The target was a nucleotidyltransferase.

Target sequence: MHPQTLVRDHTVYACVIGSRAFGLATEGSDTDRRGVFLAPTALFWRFDKPPTHVEGPAAEQFSWELERFCELALRANPTVLECLHSPLVEYADDTGRELLALREAFLSRRVHETFTGYARGQRRKLEAGFRTRGAPRWKHAMHLLRLLTSVRDLLRTGRLTLDVGDRREPLLAVRRGEVPWHEVESWMTRLEREAEQAARRSPLPELPDRRRVEDFLLRARRASALRPGPCDEAVGGAATGRGPGER

Starting binder sequence: MEDLSKYSDAKIEKMLKNAKQNYEEAIEGLAEYLRSGLNDELEIKQHKDYVEENYQEYMHVLAEYRRRQ

Predicted complex (target, then binder):
């Protein structure tokens, strides 16, 4: 089966992440699309295994196979966790709705390590750009502040909320370069300290609920195994999900 | 690529030091991500692209520095 056919016909969940999901989109913002597809179970019994991920077909579009997506979420991958909590759902079938109902099962105190590690990497990139341009890439500085705020609040409350709400204007002021760099740096440092403090008292469990997620994967694989043959549908176009002809 | 010929020798040396540091940090960033075990394929691609971008900038500045030697 061609990888693009998996995305066309077997997507169970699709969302928008990035600036639009955070409530920080401006004129000309990209639309960052992410998807989860469920490869037909029978393909795992053939010599050529289905891919774990697919790029495209649109620019800025990326999709994971359901099992790979769950693995990344159990490791507290920040981008994958944000997909699960996006307010901008473009599509969800019954499997996708079950996945969303599990979104809290992926959350654990591991988010402190993974989000701050990701933030550290992004901060290094921001500082490198500052060395060469004499000014930071202000859009990236804004998103780094957003990320640090998100992880602090996630650790404090146990809830991951992407929409920045009332923080929109303070963050957009950073994007426009209206906040001096030293104030942005101080703000990042303060958020890092607050996140560390929040981690010590967090309502989040130490580990995600791996068993509950695995039980979901088993149900999804069994349901897929009982559907009409994937090769006929993938070649002939009439998949049990959707494709270009199903709008 | 920016035309570097108009900058002073001192400016070129500073630009070379900065570009080298940026490239070295990009490599370490990729290595650190790989050690994390997260292994998100999209993120790995983005790290590799960032390494390549900084390598090209470093080589561009280095070529101008060497031309002045």
């Amino acid at each position: 089966m061609h990888p693009q056919t998996l995305v066309r016909d077997h997507t169970v969940y699709a969302c928008v992440i990035g600036s639009r999901a955070f409530g920080l989109a401006t004129e000309g913002s990209d639309t960052d699309r992410r998807g989860v597809f469920l490869a037909p179970t029978a393909l795992f019994w053939r010599f050529d295994k289905p891919p774990t991920h697919v790029e495209g077909p649109a620019a800025e579009q990326f999709s994971w196979e359901l099992e790979r997506f769950c693995e990344l979420a159990l490791r507290a991958n920040p981008t994958v966790l944000e997909c699960l909590h996006s307010p901008l759902v473009e599509y969800a079938d019954d499997t996708g709705r079950e996945l969303l109902a599990l979104r809290e099962a992926f959350l654990s105190r591991r988010v402190h390590e993974t989000f701050t590690g990701y933030a550290r990497g992004q901060r290094r990139k921001l500082e490198a750009g500052f060395r060469t341009r004499g000014a930071p890439r202000w859009k990236h500085a804004m998103h780094l502040l957003r990320l640090l705020t998100s992880v602090r609040d996630l650790l404090r409350t146990g809830r991951l909320t992407l929409d920045v709400g009332d923080r929109r204007e303070p963050l957009l002021a950073v994007r426009r370069g209206e906040v001096p760099w030293h104030e942005v740096e101080s703000w990042m440092t303060r958020l890092e300290r607050e996140a560390e403090q929040a981690a010590r008292r967090s309502p989040l469990p130490e580990l995600p609920d791996r068993r509950r997620v695995e039980d979901f994967l088993l149900r999804a694989r069994r349901a897929s195994a009982l559907r009409p043959g994937p090769c006929d549908e993938a070649v002939g176009g009439a998949a049990t999900g959707r494709g270009p002809g199903e709008r | 690529m920016e035309d570097l010929s108009k900058y002073s020798d001192a400016k070129i040396e500073k630009m070379l030091k900065n570009a080298k540091q940026n490239y070295e940090e990009a490599i370490e960033g990729l290595a650190e991500y790989l050690r994390s075990g997260l292994n998100d394929e999209l993120e790995i691609k983005q790290h590799k692209d960032y390494v390549e971008e900084n390598y090209q900038e470093y080589m561009h500045v280095l070529a101008e520095y060497r031309r002045r030697q």

All structures and outcomes described here were predicted by computation, and none was checked by experiment.

## Mutant 1: N22I, E41S

N22I replaced the binder's Asn22, in helix 1, which had hydrogen-bonded to target Arg131 and the Ala128 backbone. E41S replaced Glu41, in helix 2, which had rested against target His53 and formed a salt bridge with Arg68. With both installed, the binder was predicted to be far inferior to the starting design, which remained the current lead. It could not be placed reliably on the target, perhaps because both helices had lost a polar anchor.

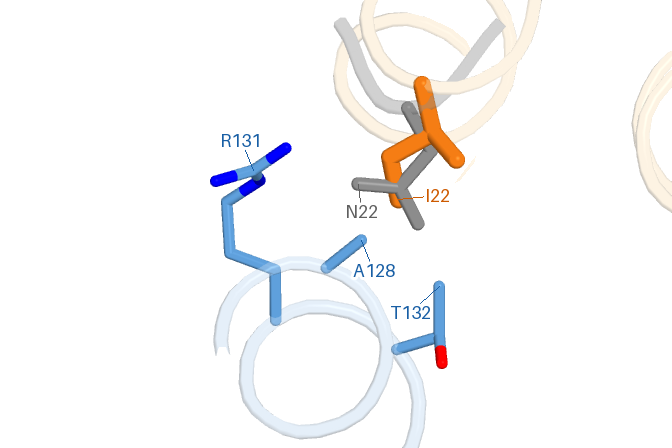
N22I near target Ala128, Arg131 and Thr132, with the old side chain gray, the new one orange and target residues blue. Dashes in these pictures mark polar contacts in a single prediction; the discussion ignores those that don't recur across predictions.

## Mutant 2: N18W, Q21N, L38W, E41R

In helix 1, Asn18 had grazed target Arg131 and Gln21 had leaned on it. Leu38, in the binder's loop, had contacted target Arg75, while Glu41 had paired with Arg68. Once these four mutations were introduced, the binder became weaker in the model. Trp18 lay against Arg131, Asn21 hardly reached it, and Trp38 spread over target Leu72, Arg75, Asn77 and Thr114. Arg41 touched target His53 and Phe62 but lost the salt bridge, so reversing this charge may have outweighed the added packing.

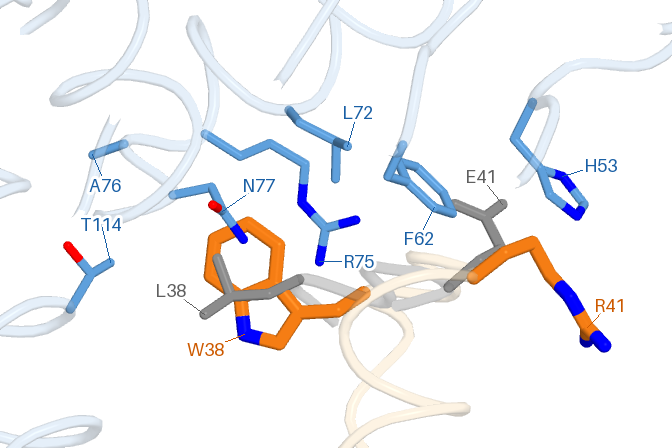
L38W and E41R with target residues including His53, Phe62, Leu72 and Arg75.

## Mutant 3: Q21E, E25L, E41D, E43D

Binder Gln21 and Glu25 had both engaged target Arg131, the latter through a salt bridge. Glu41 had paired with target Arg68, and Glu43, also in helix 2, had skimmed Tyr118. Bearing these substitutions, the binder was predicted to bind much less strongly, and no dependable complex emerged. Aspartate keeps glutamate's charge but is one carbon shorter, so lost reach may have mattered, as may the missing charge at position 25.

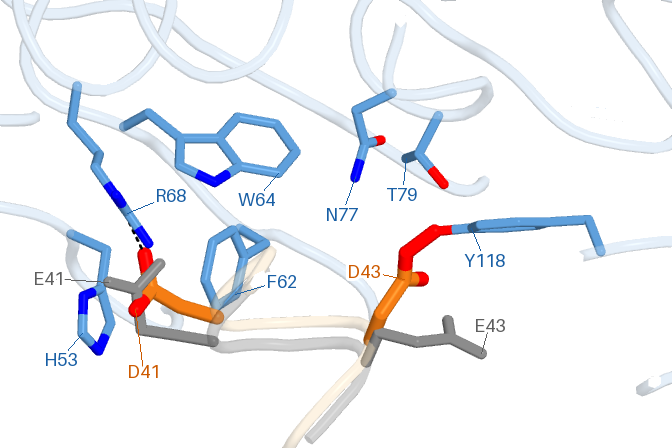
E41D and E43D with target residues including His53, Arg68 and Tyr118.

## Mutant 4: E25A, Y33L, D40Y, E41I

E25A and E41I removed the binder's salt bridges to target Arg131 and Arg68. Tyr33, in helix 1, had only brushed target Asn77, and Asp40, in the loop, had sat loosely beside Trp64, Arg68, Leu72 and Asn77. In the presence of these mutations, computed binding appeared diminished. The binder's placement was too uncertain to assign contacts, but losing two charge pairs was a plausible cause.

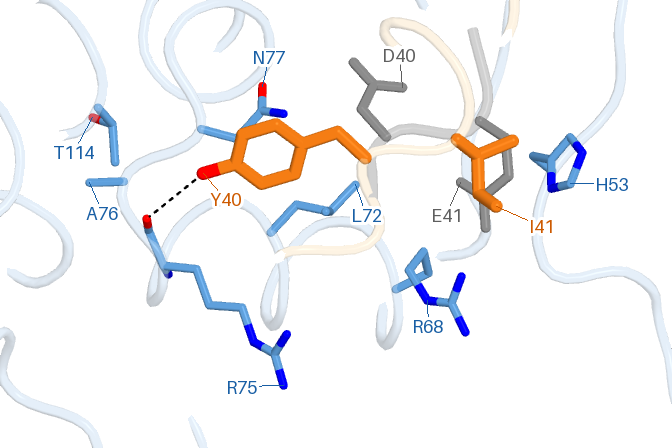
D40Y and E41I with target residues including His53, Arg68, Leu72 and Asn77.

## Mutant 5: D40N

D40N exchanged an acid for an amide of similar size in the binder's loop, where Asp40 had made only glancing contact with target Trp64, Arg68, Leu72 and Asn77. With D40N installed, the binder was predicted to be superior, and it became the current lead. Asn40 hydrogen-bonded to Trp64 and Asn77 and nestled against both and Leu72. Nearby, binder Leu42 gained contact with target Arg34 and Trp64. An amide can donate as well as accept hydrogen bonds and is easier to bury than a carboxylate, which probably let the loop settle closer.

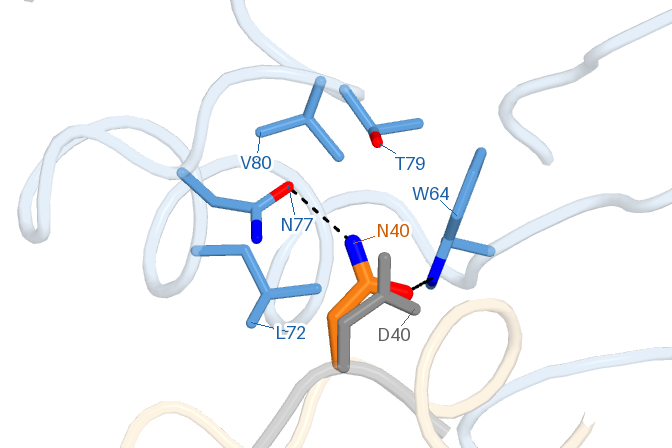
D40N with target residues including Trp64, Leu72 and Asn77.

## Mutant 6: N18L, E32R

Both mutations fell in helix 1. In the current lead, Asn18 had touched target Arg131 and hydrogen-bonded to its backbone, while Glu32 had formed a salt bridge with target Arg124. Once the pair was introduced, the binder became tighter in the prediction and took over as the current lead. Leu18 rested on Arg131, possibly suiting the nonpolar stem of that side chain. Arg32, however, put a positive charge beside Arg124, so the contacts did not readily explain the gain.

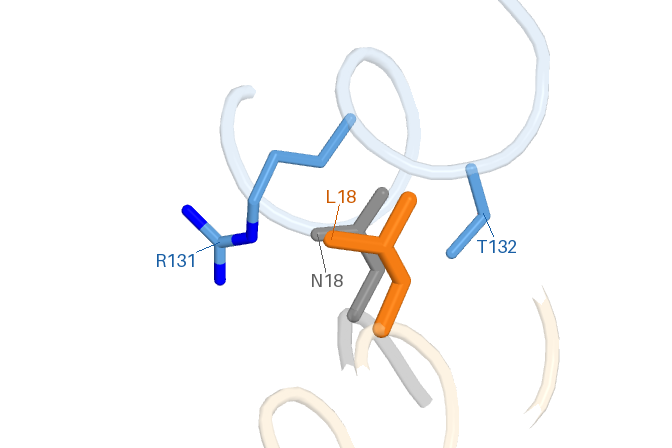
N18L beside target Arg131 and Thr132.

## Mutant 7: M15K, Q21L, E43D

Met15, in helix 1, had made no lasting target contact, and Gln21 had leaned on target Arg131. Binder Glu43 by now hydrogen-bonded to target Asn77 and Thr79 and lay against Tyr118. Bearing the three substitutions, the binder was expected to bind far less strongly. No trustworthy bound arrangement was found. Shortening Glu43 may have broken its hydrogen bonds, although that mutation was not tested alone.

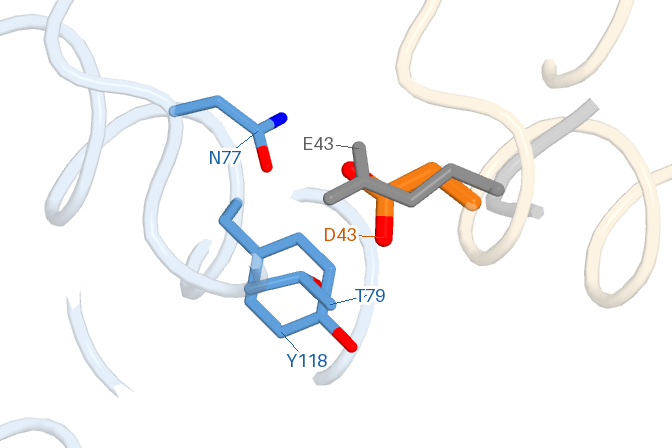
E43D, overlaid on the earlier design's pose, near target Asn77, Thr79 and Tyr118.

## Mutant 8: A19H, Q21L, N39D, V51I

Binder Ala19 had scarcely reached target Thr132, Gln21 had contacted Arg131, and the backbone of loop residue Asn39 had hydrogen-bonded to Arg68. Val51, in helix 2, had no regular target partner. In the presence of these mutations, modelled binding appeared enhanced, and all four were carried forward.

Asp39 kept the backbone bond and added salt bridges to target Arg68 and Arg75. His19 settled on Thr132, Leu21 stayed on Arg131, and Ile51 remained off the interface. Binder Asn22 and Glu41 gained hydrogen bonds, while Asn40 lost its bond to target Trp64. Charge pairing and fuller packing could each have contributed.

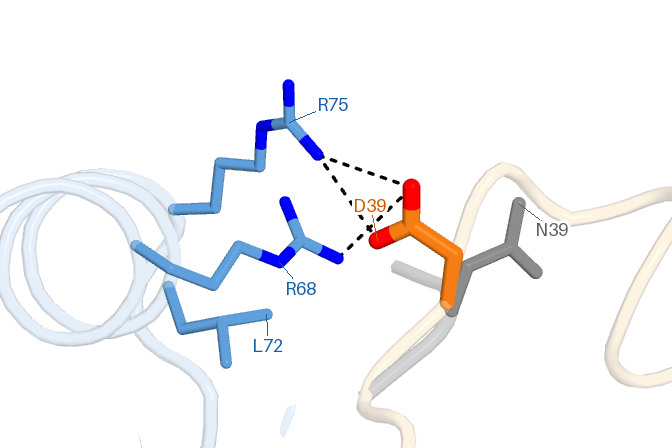
N39D near target Arg68, Leu72 and Arg75.

## Mutant 9: N22P, R32A, E41Q, L42N

Binder Asn22 had hydrogen-bonded to target Ala128, Arg131 and Thr132, and Arg32 had lain against Arg124. Glu41 had bonded to target Thr52, Trp64 and Arg68, while Leu42 had fitted against Arg34, Phe62 and Trp64. With these mutations installed, the binder proved far inferior in the model and had no well-defined position. Proline probably disturbed helix 1, while the helix 2 mutations removed a charge and a hydrophobic contact.

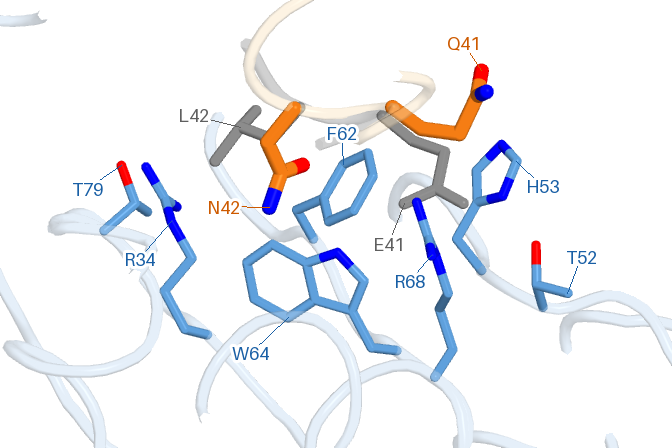
E41Q and L42N, overlaid on the earlier design's pose, with target residues including Phe62, Trp64 and Arg68.

## Mutant 10: L21E, E25I

Binder Leu21 had packed against target Arg131, and Glu25 had formed a salt bridge with it. The mutations effectively swapped an acidic and a hydrophobic side chain across one helical turn. Once they were introduced, the binder was predicted to become weaker. Neither new residue did more than graze Arg131, and binder Leu18 lost it too. A new salt bridge from binder Glu53 to target Arg133 apparently did not compensate, suggesting that the acid's exact placement mattered.

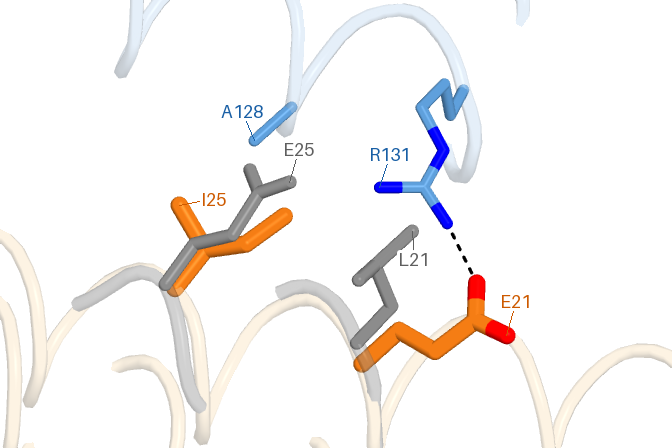
E25I and L21E near target Ala128 and Arg131.

## Mutant 11: N40A, L42K, E57K

Binder Asn40 had touched target Leu72 and hydrogen-bonded to Asn77. In helix 2, Leu42 had sat against target Arg34, Phe62 and Trp64, and Glu57 had paired with Arg133. Bearing these substitutions, the binder bound much less strongly in the prediction, with no reliable docking. Alanine could not supply the amide's hydrogen bond, and both lysines may have been repelled by target arginines.

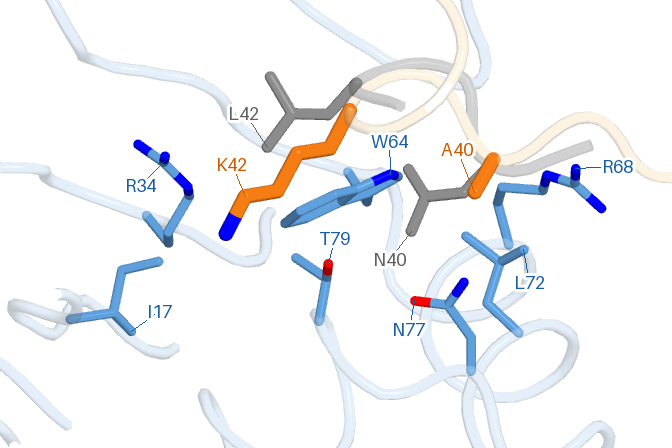
N40A and L42K, overlaid on the earlier design's pose, with target residues including Arg34, Trp64, Leu72 and Asn77.

## Mutant 12: E41D, E43W

Binder Glu41 had engaged target Thr52, His53, Trp64 and Arg68, while Glu43 had hydrogen-bonded to Asn77 and Thr79 beside Tyr118. In the presence of E41D and E43W, predicted binding appeared greatly diminished, and the complex was left unresolved. Aspartate was plausibly too short to reach the same partners, and tryptophan put a bulky ring where a carboxylate had accepted hydrogen bonds.

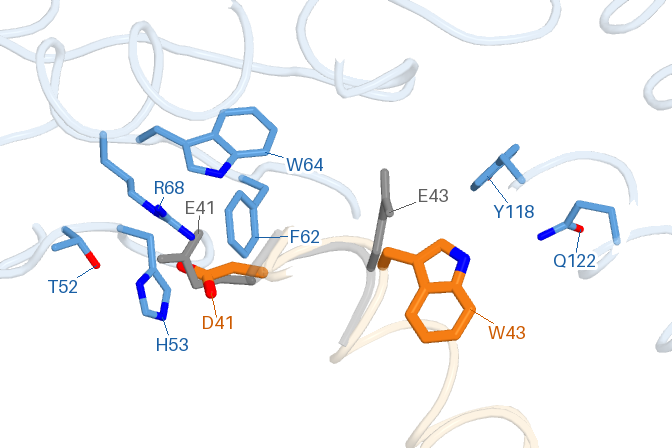
E43W and E41D, overlaid on the earlier design's pose, with target residues including Trp64, Arg68 and Tyr118.

## Mutant 13: L18Y, Y33R, D39F

Binder Leu18 had rested on target Arg131, Tyr33 had brushed Asn77, and Asp39 had paired with Arg68 and Arg75. With the three mutations installed, the binder was computed to be far inferior. There was no credible bound structure to explain why. The lost salt bridges, the larger rings and the added positive charge were all possible causes.

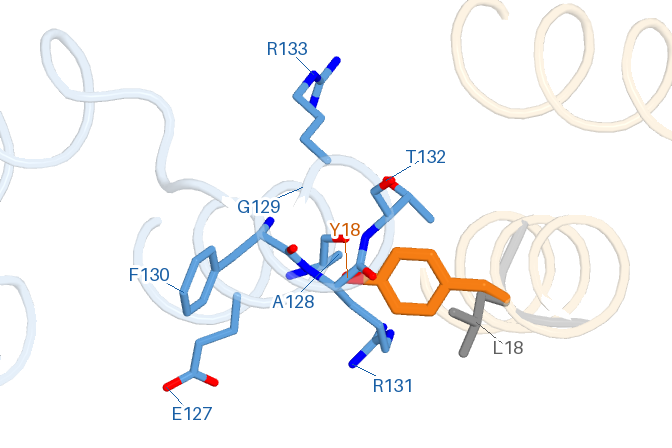
L18Y, overlaid on the earlier design's pose, beside target residues Glu127 through Arg133.

## Mutant 14: L18E

L18E put an acid in place of the binder leucine lying against target Arg131. Once it was introduced, the modelled binder became neither appreciably tighter nor weaker, and the current lead kept Leu18. Glu18 still packed against Arg131 but formed no salt bridge, suggesting that either side chain could provide the contact used here.

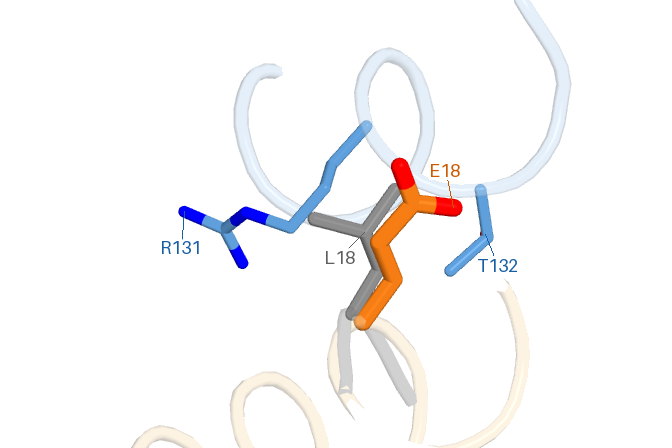
L18E beside target Arg131 and Thr132.

## Mutant 15: L21Q, L38F, D39L

L21Q restored the original glutamine where Leu21 had touched target Arg131. In the binder's loop, Leu38 no longer had a steady partner, while Asp39 had held target Arg68 and Arg75. Bearing these substitutions, the binder was predicted to bind more strongly, and it became the current lead.

Phe38 lay across target Pro78, Thr114, Gly117 and Tyr118, with its backbone hydrogen-bonded to Asn77. Leu39 also met Tyr118, Gln21 stayed on Arg131, and binder His47 gained a hydrogen bond to target Lys125. Covering this largely nonpolar patch may have outweighed the loss of the Asp39 salt bridges and some contacts of binder Glu41 and Leu42, though no mutation was isolated.

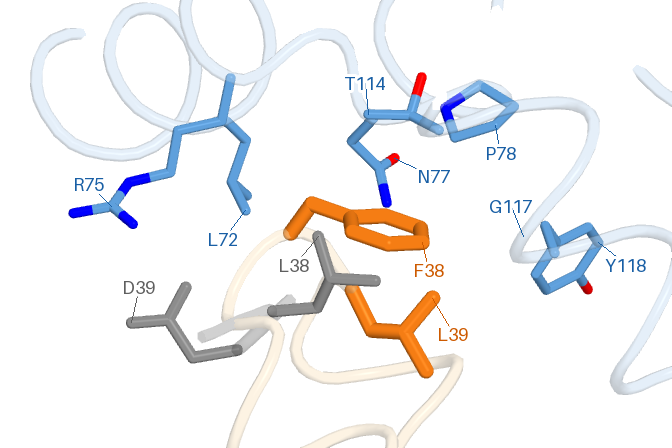
L38F and D39L with target residues including Asn77, Pro78, Thr114 and Tyr118.

## The best design and what the predictions favored

Mutant 15 was the best design, predicted to bind far better than the start. It carried N18L, A19H, E32R, L38F, N39L, D40N and V51I.

Final binder sequence: MEDLSKYSDAKIEKMLKLHKQNYEEAIEGLARYLRSGFLNELEIKQHKDYIEENYQEYMHVLAEYRRRQ

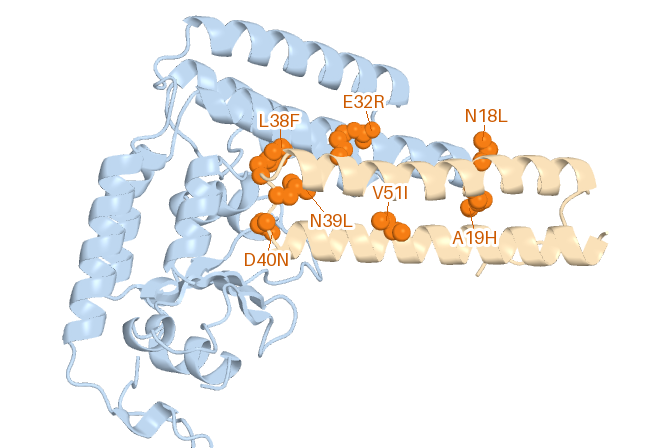
The whole final complex, with the target pale blue, the binder pale orange and side chains that differ from the start as orange spheres.

In helix 1, the predictions favored surrounding target Arg131 and Thr132 with a hydrogen-bonding Asn22, an acidic Glu25 and packing from positions 18, 19 and 21. Position 18 accepted leucine or glutamate, and position 21 glutamine or leucine.

In the loop, they favored a neutral amide at position 40 beside target Trp64 and Asn77, the only gain traced to a single mutation. Position 39 could offer an acid to target Arg68 and Arg75, but the best design used Phe38 and Leu39 to cover the surface around target Tyr118.

In helix 2, they favored full-length glutamates at positions 41 and 43, reaching target Arg68 and Asn77 with Thr79 respectively, and a hydrophobic Leu42 against target Phe62. Binder Lys45 added a salt bridge to target Glu55, while His47 and Tyr50 met Lys125.

Every mutant that replaced binder Asn22, Glu25, Glu41, Leu42 or Glu43 fared worse, although each carried more than one mutation. The predictions therefore argued against shortening or neutralizing those acids, reversing the charge at position 41, making position 42 polar, or giving up the amide at position 22.